The target was 4a-hydroxytetrahydrobiopterin dehydratase from Alicyclobacillus.

Target sequence: MDTPVIEEVLQEWLQEHRDWSRQDKRIRKRFRFKTFPESIQFVNQVAEIAEEHNHHPFIQIDFRVVTLELTSWHARGITVLDLQLADKYDALVED

Starting minibinder, 87 residues: EPKLSWLEAIRLALSAALAFAEGKISVAALESILSAIADSIYPDDDDGNNPYMRASVSPNADDDDDDDDDDDDGAPYRLSITFGPPQ

Structure prediction before any mutation:
């Protein structure tokens, strides 16, 4: 079922993904771009992936910086799907 | 019931933000467009909070942030748009 990953799994994932940080029950990453249109293009790509998987991040756009936060409300924590989607979003920017 | 999907709202908001950055619309027009989009996703109930979309645009109030102003894409305003997940 959709349950939060155990803490050891999450901490190991964060060690392998140092640009992602944990804040409470969310993981978060800031993506910085050279121009505003590039940040816009990134958000469009993120939105398409989220819609395909019916699992949507919080998206904050501060001009050339896009912040993504992922969590699973039903699970009250971070699930495997959150980590899988984080990997897909990293792939958009040459992780 | 909302008239726009989460994806449609994002695409419209991003188009408006790009037009603003290109100088094609004013900050007031951008704020009006973003407010209308937010109302279309989740119409106000009692207090006007919208968990699916929030936007704010503010002028750079302190001048010490001008060093972010590159000639090709400098921004005289702080633009923050937040999209929350649909349930």
């Amino acid at each position: 079922m959709d349950t939060p990953v155990i803490e050891e799994v999450l901490q190991e994932w964060l060690q392998e993904h140092r640009d992602w940080s944990r804040q409470d029950k969310r993981i978060r990453k800031r993506f910085r771009f050279k121009t505003f249109p590039e940040s816009i293009q990134f958000v469009n790509q993120v939105a398409e992936i989220a819609e395909e998987h019916n699992h949507h991040p919080f998206i904050q756009i501060d001009f050339r910086v896009v912040t993504l936060e992922l969590t699973s409300w039903h699970a009250r924590g971070i699930t495997v799907l959150d980590l899988q989607l984080a990997d897909k979003y990293d792939a958009l920017v040459e992780d | 019931e909302p008239k726009l999907s989460w994806l449609e709202a994002i695409r419209l908001a991003l188009s408006a933000a790009l037009a603003f950055a290109e100088g094609k619309i004013s900050v007031a027009a951008l704020e009006s467009i973003l407010s209308a989009i937010a109302d279309s996703i989740y119409p106000d109930d009692d207090d006007g909070n919208n968990p699916y979309m929030r936007a704010s645009v503010s002028p750079n109030a302190d001048d010490d942030d001008d060093d972010d102003d590159d000639d090709d894409d400098g921004a005289p305003y702080r633009l923050s748009i937040t999209f929350g997940p649909p349930q």

The target's site combined a helical face, from Phe36 to Glu51, with an exposed strand edge, from Phe58 to Asp62, and its flanking loops. The binder laid its first helix on that face and paired its second strand with the edge. All structures, gains and losses here were computed, not measured. Changes were made only in the binder, each mutant starting from the best design so far, the parent sequence.

## Mutant 1

D73N and Q87N changed loop residues that grazed target Arg64 and Trp73, respectively. Predicted binding held level. Asn73 brushed target Phe63 and Asn87 found no lasting partner, suggesting that neither position contributed much.

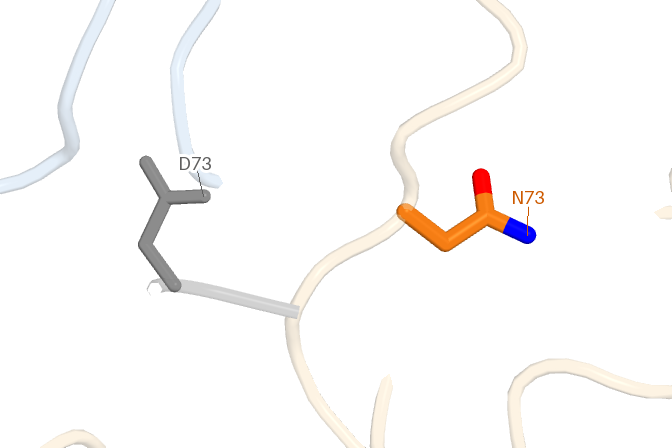
D73N, with the old binder overlaid on the new pose and no target residue in range; close-ups show old side chains gray, new ones orange and target residues blue. The close-ups each come from a single predicted structure, whose polar contacts are dashed; a bond that most other predictions lack is treated as absent in the text.

## Mutant 2

W6L, I10F, L14P and F83P altered both helix and strand. Trp6 had nestled among target Ala47, Ala50, His56, Pro57 and Ile59, Ile10 against Ala47, and Leu14 against Ile40, Val43 and Asn44. Phe83 had paired backbones with target Ile59.

The predicted loss was large, and no reliable complex emerged. Proline lacks a backbone NH, so it may have disrupted both the helix and the strand pairing.

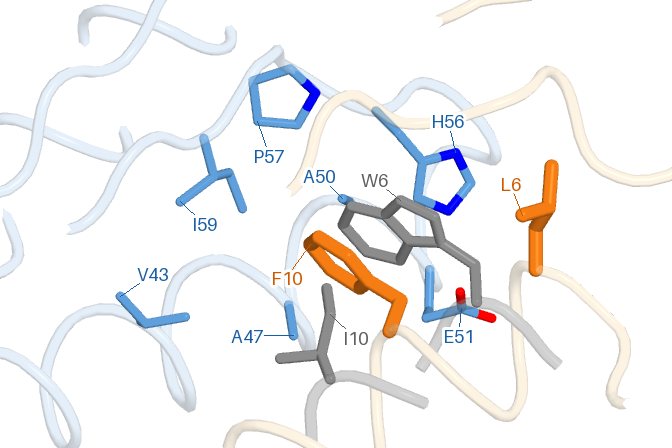
W6L and I10F near target Ala47, His56 and Ile59.

## Mutant 3

R11N removed a salt bridge to target Glu48, and P85N replaced a ring resting on target His56, Phe58 and Trp73. The mutant tied with the parent sequence in silico. Both new residues made little contact, while binder Leu18 gained target Phe36 and Ile40. The lost contacts were apparently dispensable or compensated.

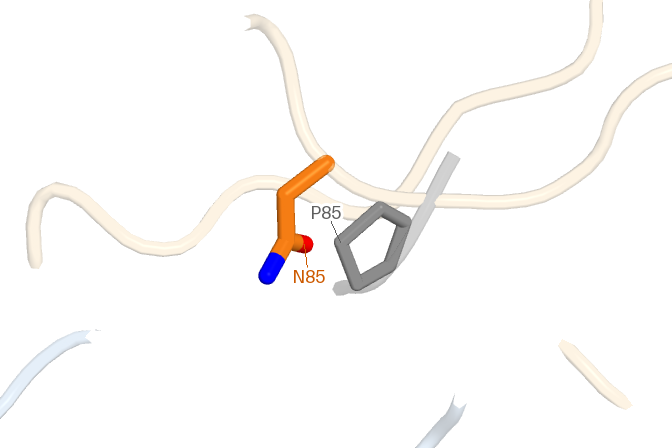
P85N, with the old binder overlaid on the new pose and no target residue in range.

## Mutant 4

L7E, R11Q and A75L replaced residues touching target Ala47 and Glu51, Glu48, and Phe63, respectively. Predicted binding hardly moved. Glu7 kept its packing despite the nearby like charges of target Glu48 and Glu51, and Leu75 stayed on Phe63. Again, the salt bridge from binder Arg11 seemed optional.

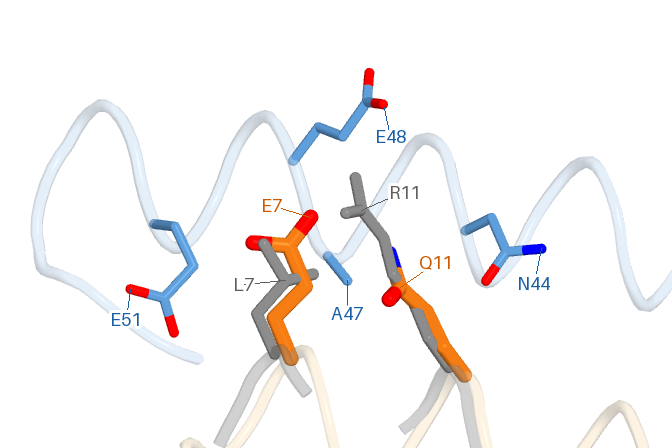
L7E and R11Q beside target Asn44, Ala47, Glu48 and Glu51.

## Mutant 5

L18R and L79M exchanged leucines lying on target Pro37 and Phe36, respectively. The prediction showed neither gain nor loss. Arg18 leaned on target Ile40, and Met79 spanned Phe36 and Phe63. Their long, flexible chains probably substituted for leucine's packing.

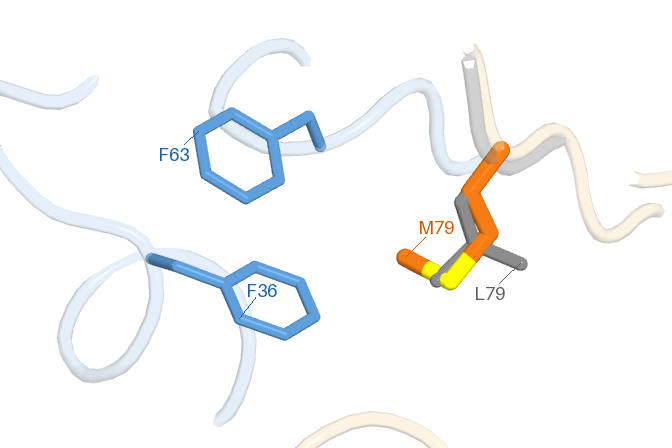
L79M with target Phe36 and Phe63.

## Mutant 6

W6D removed the indole lying between the target's helix and His56 loop. T82M and Q87W replaced light contacts with target Ile59 and Gln60, and with Trp73, respectively.

This mutant came out behind in the prediction. Asp6 lost the indole's packing and sat near the like charge of target Glu51, while binder Pro85 and Pro86 left His56. These losses probably outweighed Met82 reaching target Phe58 and a backbone hydrogen bond between Trp87 and target Arg26.

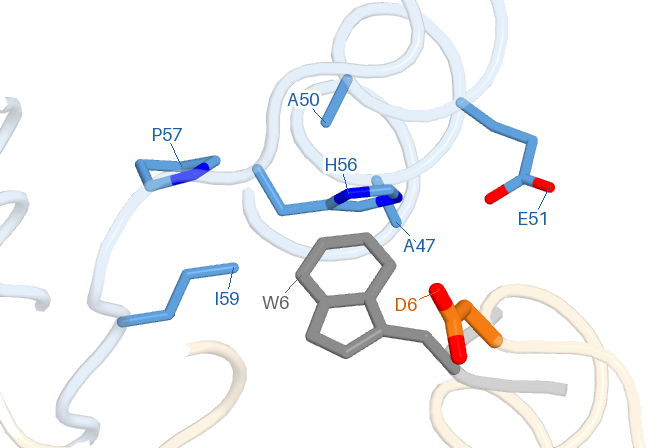
W6D near target Ala47, Glu51, His56 and Ile59.

## Mutant 7

A21F enlarged a helix residue touching target Phe36, and D72Y changed a loop residue without a steady partner. Together they were predicted to improve binding, giving a new parent sequence.

Phe21 contacted target Phe36, Pro37 and Phe63, and Tyr72 also met Phe63. Aromatic rings likely covered this nonpolar patch better than a methyl group and a carboxylate, though neither change was tested alone.

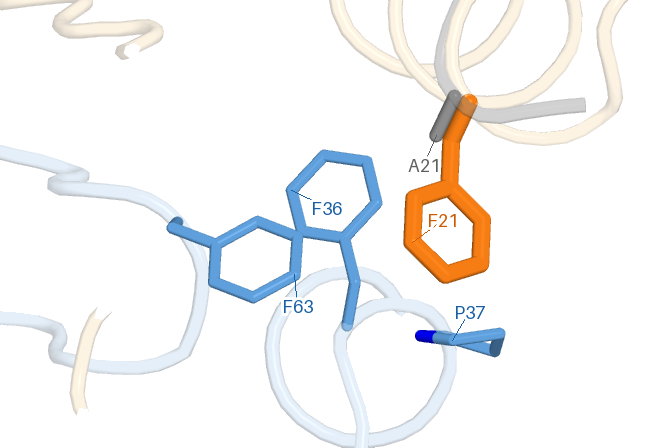
A21F with target Phe36, Pro37 and Phe63.

## Mutant 8

L14K and L79R put charges where leucines had touched target Ile40 and Val43, and Phe36, respectively. A75P changed a loop residue then without stable contacts, and I81V shortened one paired with target Ile61.

The mutant severely underperformed in silico and could not be placed with confidence. Forcing charges against nonpolar surfaces was a plausible cause.

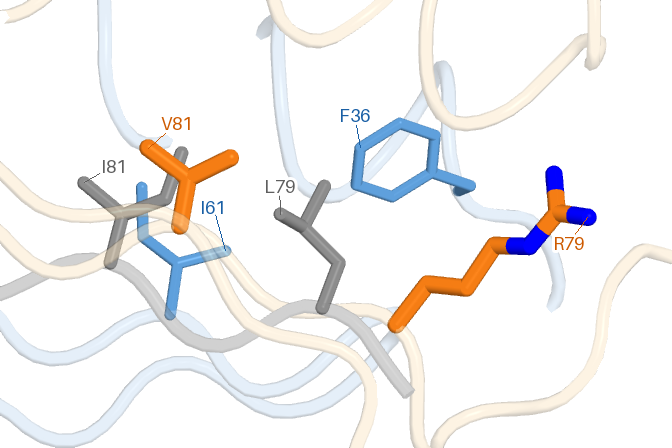
L79R and I81V overlaid on the earlier pose, with target Phe36 and Ile61.

## Mutant 9

D71E, Y72Q, L79S and T82R came together. Asp71 had skimmed target Phe63 and Arg64, and Thr82 had skimmed Ile59 and Gln60. Tyr72 had covered target Phe63, while Leu79 touched Phe36 and paired backbones with Phe63.

A predicted loss followed. Glu71 and Gln72 had no lasting contacts, and Ser79 lost both the packing and the backbone bond. Uncovering the target's phenylalanines probably cost more than Arg82's hydrogen bond to target Gln60 returned.

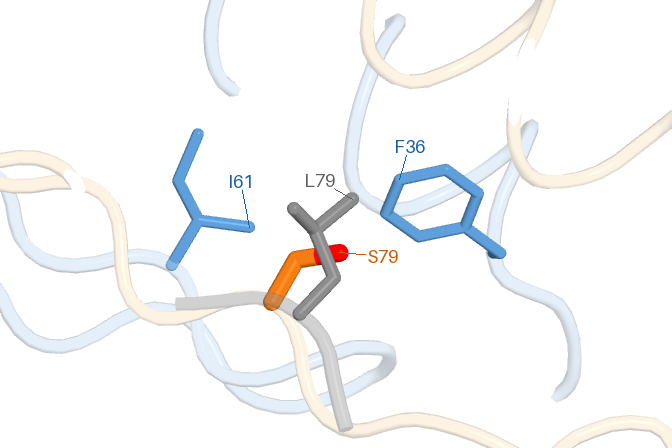
L79S with target Phe36 and Ile61.

## Mutant 10

Y72W enlarged the ring on target Phe63, and S80R replaced a serine hydrogen-bonded to target Asp62. Predicted binding was essentially unchanged. Trp72 touched target Asp62 and Phe63, while Arg80 lay along Gln60 and formed a salt bridge with Asp62. The contacts did not explain the absence of a gain.

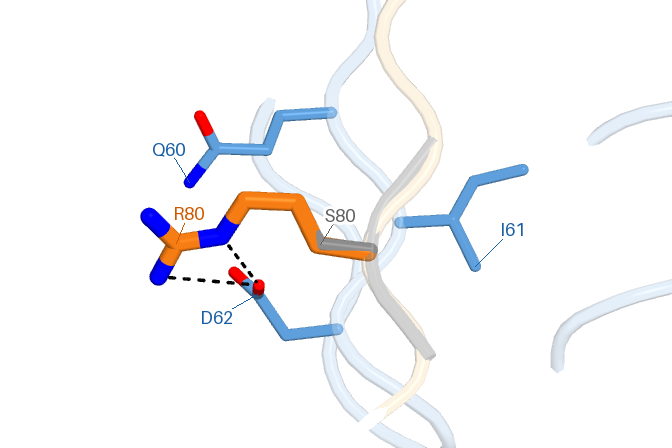
S80R with target Gln60, Ile61 and Asp62.

## Mutant 11

S80R, again replacing the hydrogen bond to target Asp62, was combined with D45N, D68N and D73E. Asp45 and Asp68 had lacked stable target contacts, while Asp73 had formed a salt bridge with target Arg64.

The mutant came out ahead in the prediction and became the parent sequence. Arg80 bridged to target Asp62, binder Thr82 settled on Gln60, and Glu73 only grazed Arg64. Since S80R had also appeared in a neutral mutant, it could not take sole credit. Reducing the binder's negative charge may have helped.

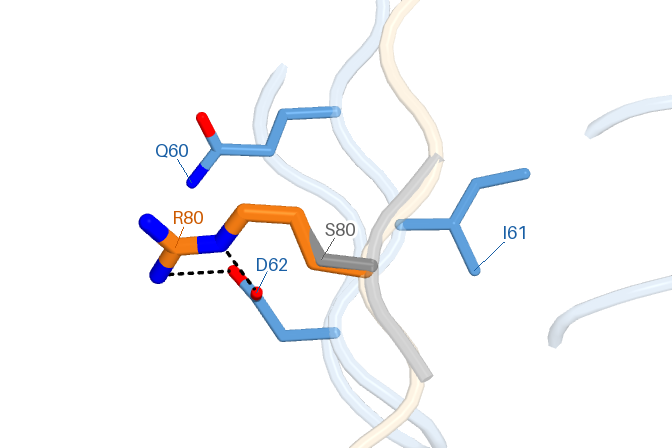
S80R beside target Gln60, Ile61 and Asp62.

## Mutant 12

L7F enlarged a residue on target Ala47 and Glu51, and D71N neutralized one that now formed salt bridges with target Arg30 and Arg32. The result was a draw in silico. Phe7 added target Glu48, while Asn71 kept only its contact with Val65. The bridges, possibly weakened by solvent exposure, seemed replaceable.

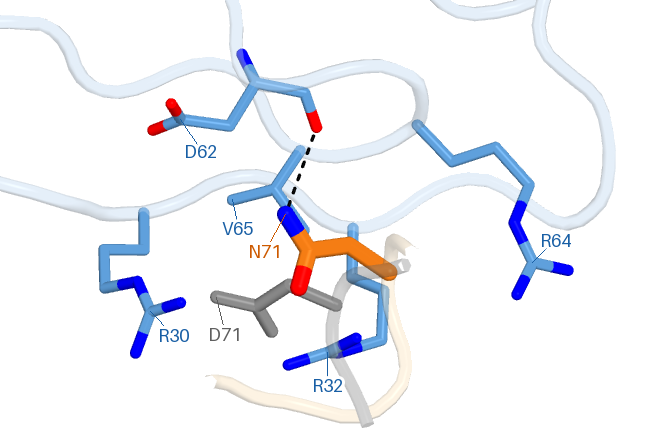
D71N near target Arg30, Arg32 and Val65.

## Mutant 13

E31R and V57L changed residues with no steady target contact, and T82I changed one resting on target Gln60. No clear difference was predicted. Arg31 and Leu57 stayed uninvolved, and Ile82, β-branched like threonine, kept the same partner.

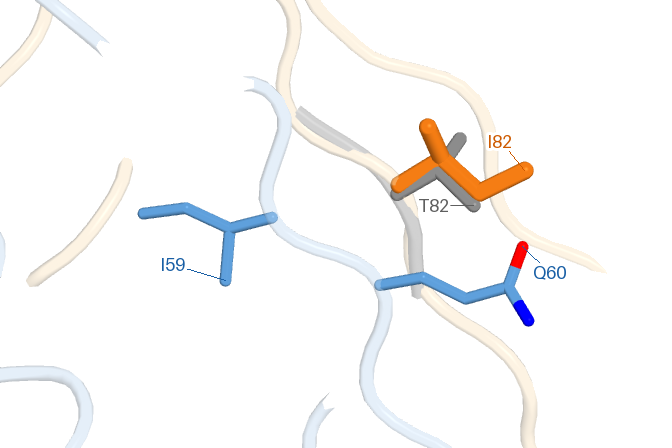
T82I with target Ile59 and Gln60.

## Mutant 14

L14V and F21H changed helix residues covering target Ile40, Val43 and Asn44, and Phe36, Pro37 and Phe63, respectively. I81Y and P85K changed residues on target Ile61, and on His56 and Phe58.

These were predicted to impair binding greatly. Val14 retained only target Ile40, His21 lost Pro37 and Lys85 lost Phe58, although Tyr81 kept its strand pairing. Packing probably weakened in several places at once, leaving no single culprit.

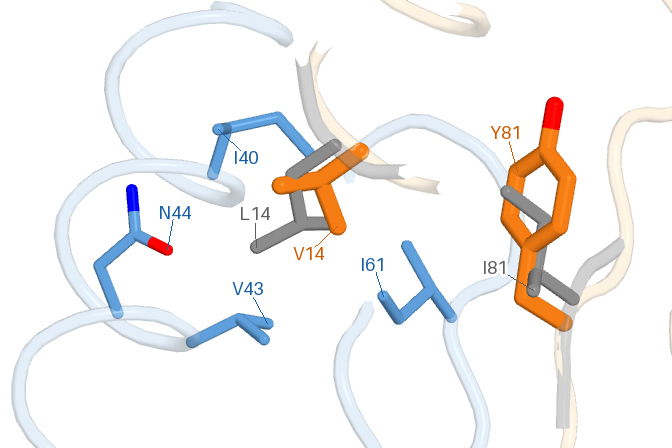
L14V and I81Y with target Ile40, Val43, Asn44 and Ile61.

## Mutant 15

L14T shortened the leucine on target Ile40, Val43 and Asn44. D67E changed a loop residue without stable contacts, and G84R added a side chain where glycine had brushed target Pro57 and Phe58.

The mutant outperformed the parent sequence in silico and replaced it. Thr14 kept target Ile40 and hydrogen-bonded to Asn44, which the similarly sized valine could not do. Arg84 and binder Thr82 both lay against target Phe58. Either region could have supplied the gain.

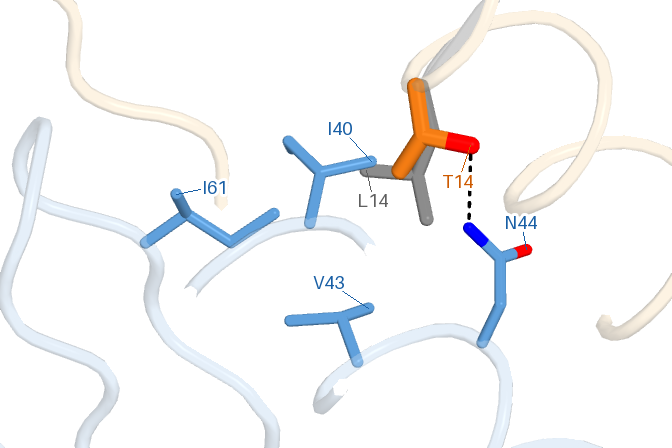
L14T with target Ile40, Val43, Asn44 and Ile61.

## Mutant 16

A17S, E73P and R84K changed residues contacting target Phe36, Arg64 and Phe58, respectively. Predicted binding stayed about the same. Ser17 and Lys84 kept their partners, plausibly because each resembled its predecessor. Pro73 lost the backbone hydrogen bond, and binder Asp71 lost target Arg30, at no evident cost.

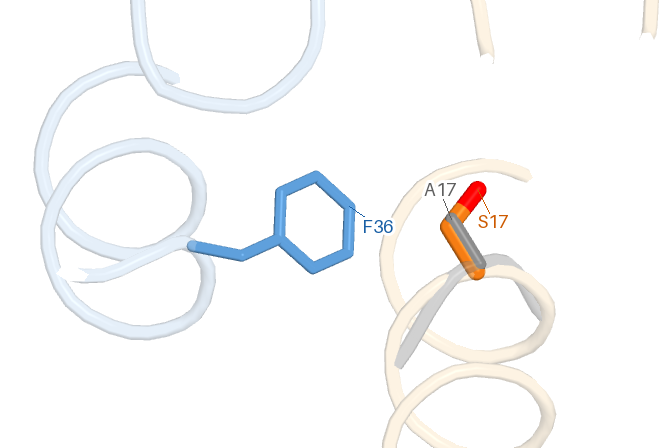
A17S with target Phe36.

## What the predictions favored

Mutant 15 was the best design, far ahead of the start in the prediction and with a confidently modelled interface. It carried L14T, A21F, D45N, D67E, D68N, D72Y, D73E, S80R and G84R.

Final sequence: EPKLSWLEAIRLATSAALAFFEGKISVAALESILSAIADSIYPDNDDGNNPYMRASVSPNADDDDDENDDDYEGAPYRLRITFRPPQ

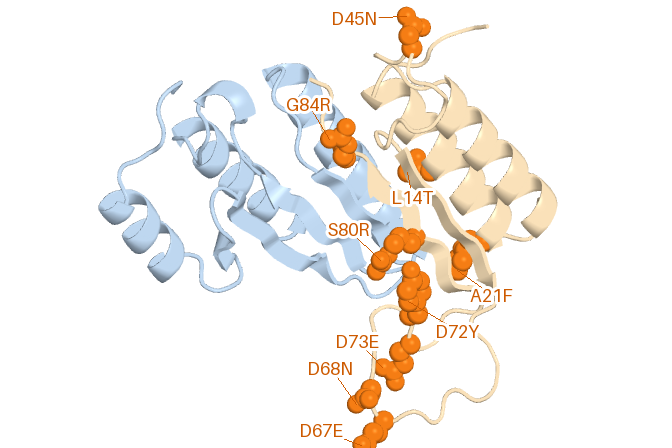
The final complex, with the target pale blue, the binder pale orange and side chains differing from the start as orange spheres.

Although no change was tested alone, the predictions favored nonpolar cover at both ends of the site: binder Trp6 between target Ala47 and His56, and binder Phe21, an aromatic residue at 72 and leucine or methionine at 79 around target Phe36 and Phe63. Between them, binder Ile81 and Phe83 paired backbones with target Ile61 and Ile59. Binder position 14 suited leucine, or threonine bonded to target Asn44. Arginine at binder position 80 complemented target Asp62, and arginine or lysine at 84 covered Phe58.

Salt bridges from binder positions 11 and 71 appeared optional. The combinations to avoid put proline into the contacting helix or strand, aspartate at binder position 6, lysine or valine at 14, or arginine or serine at 79.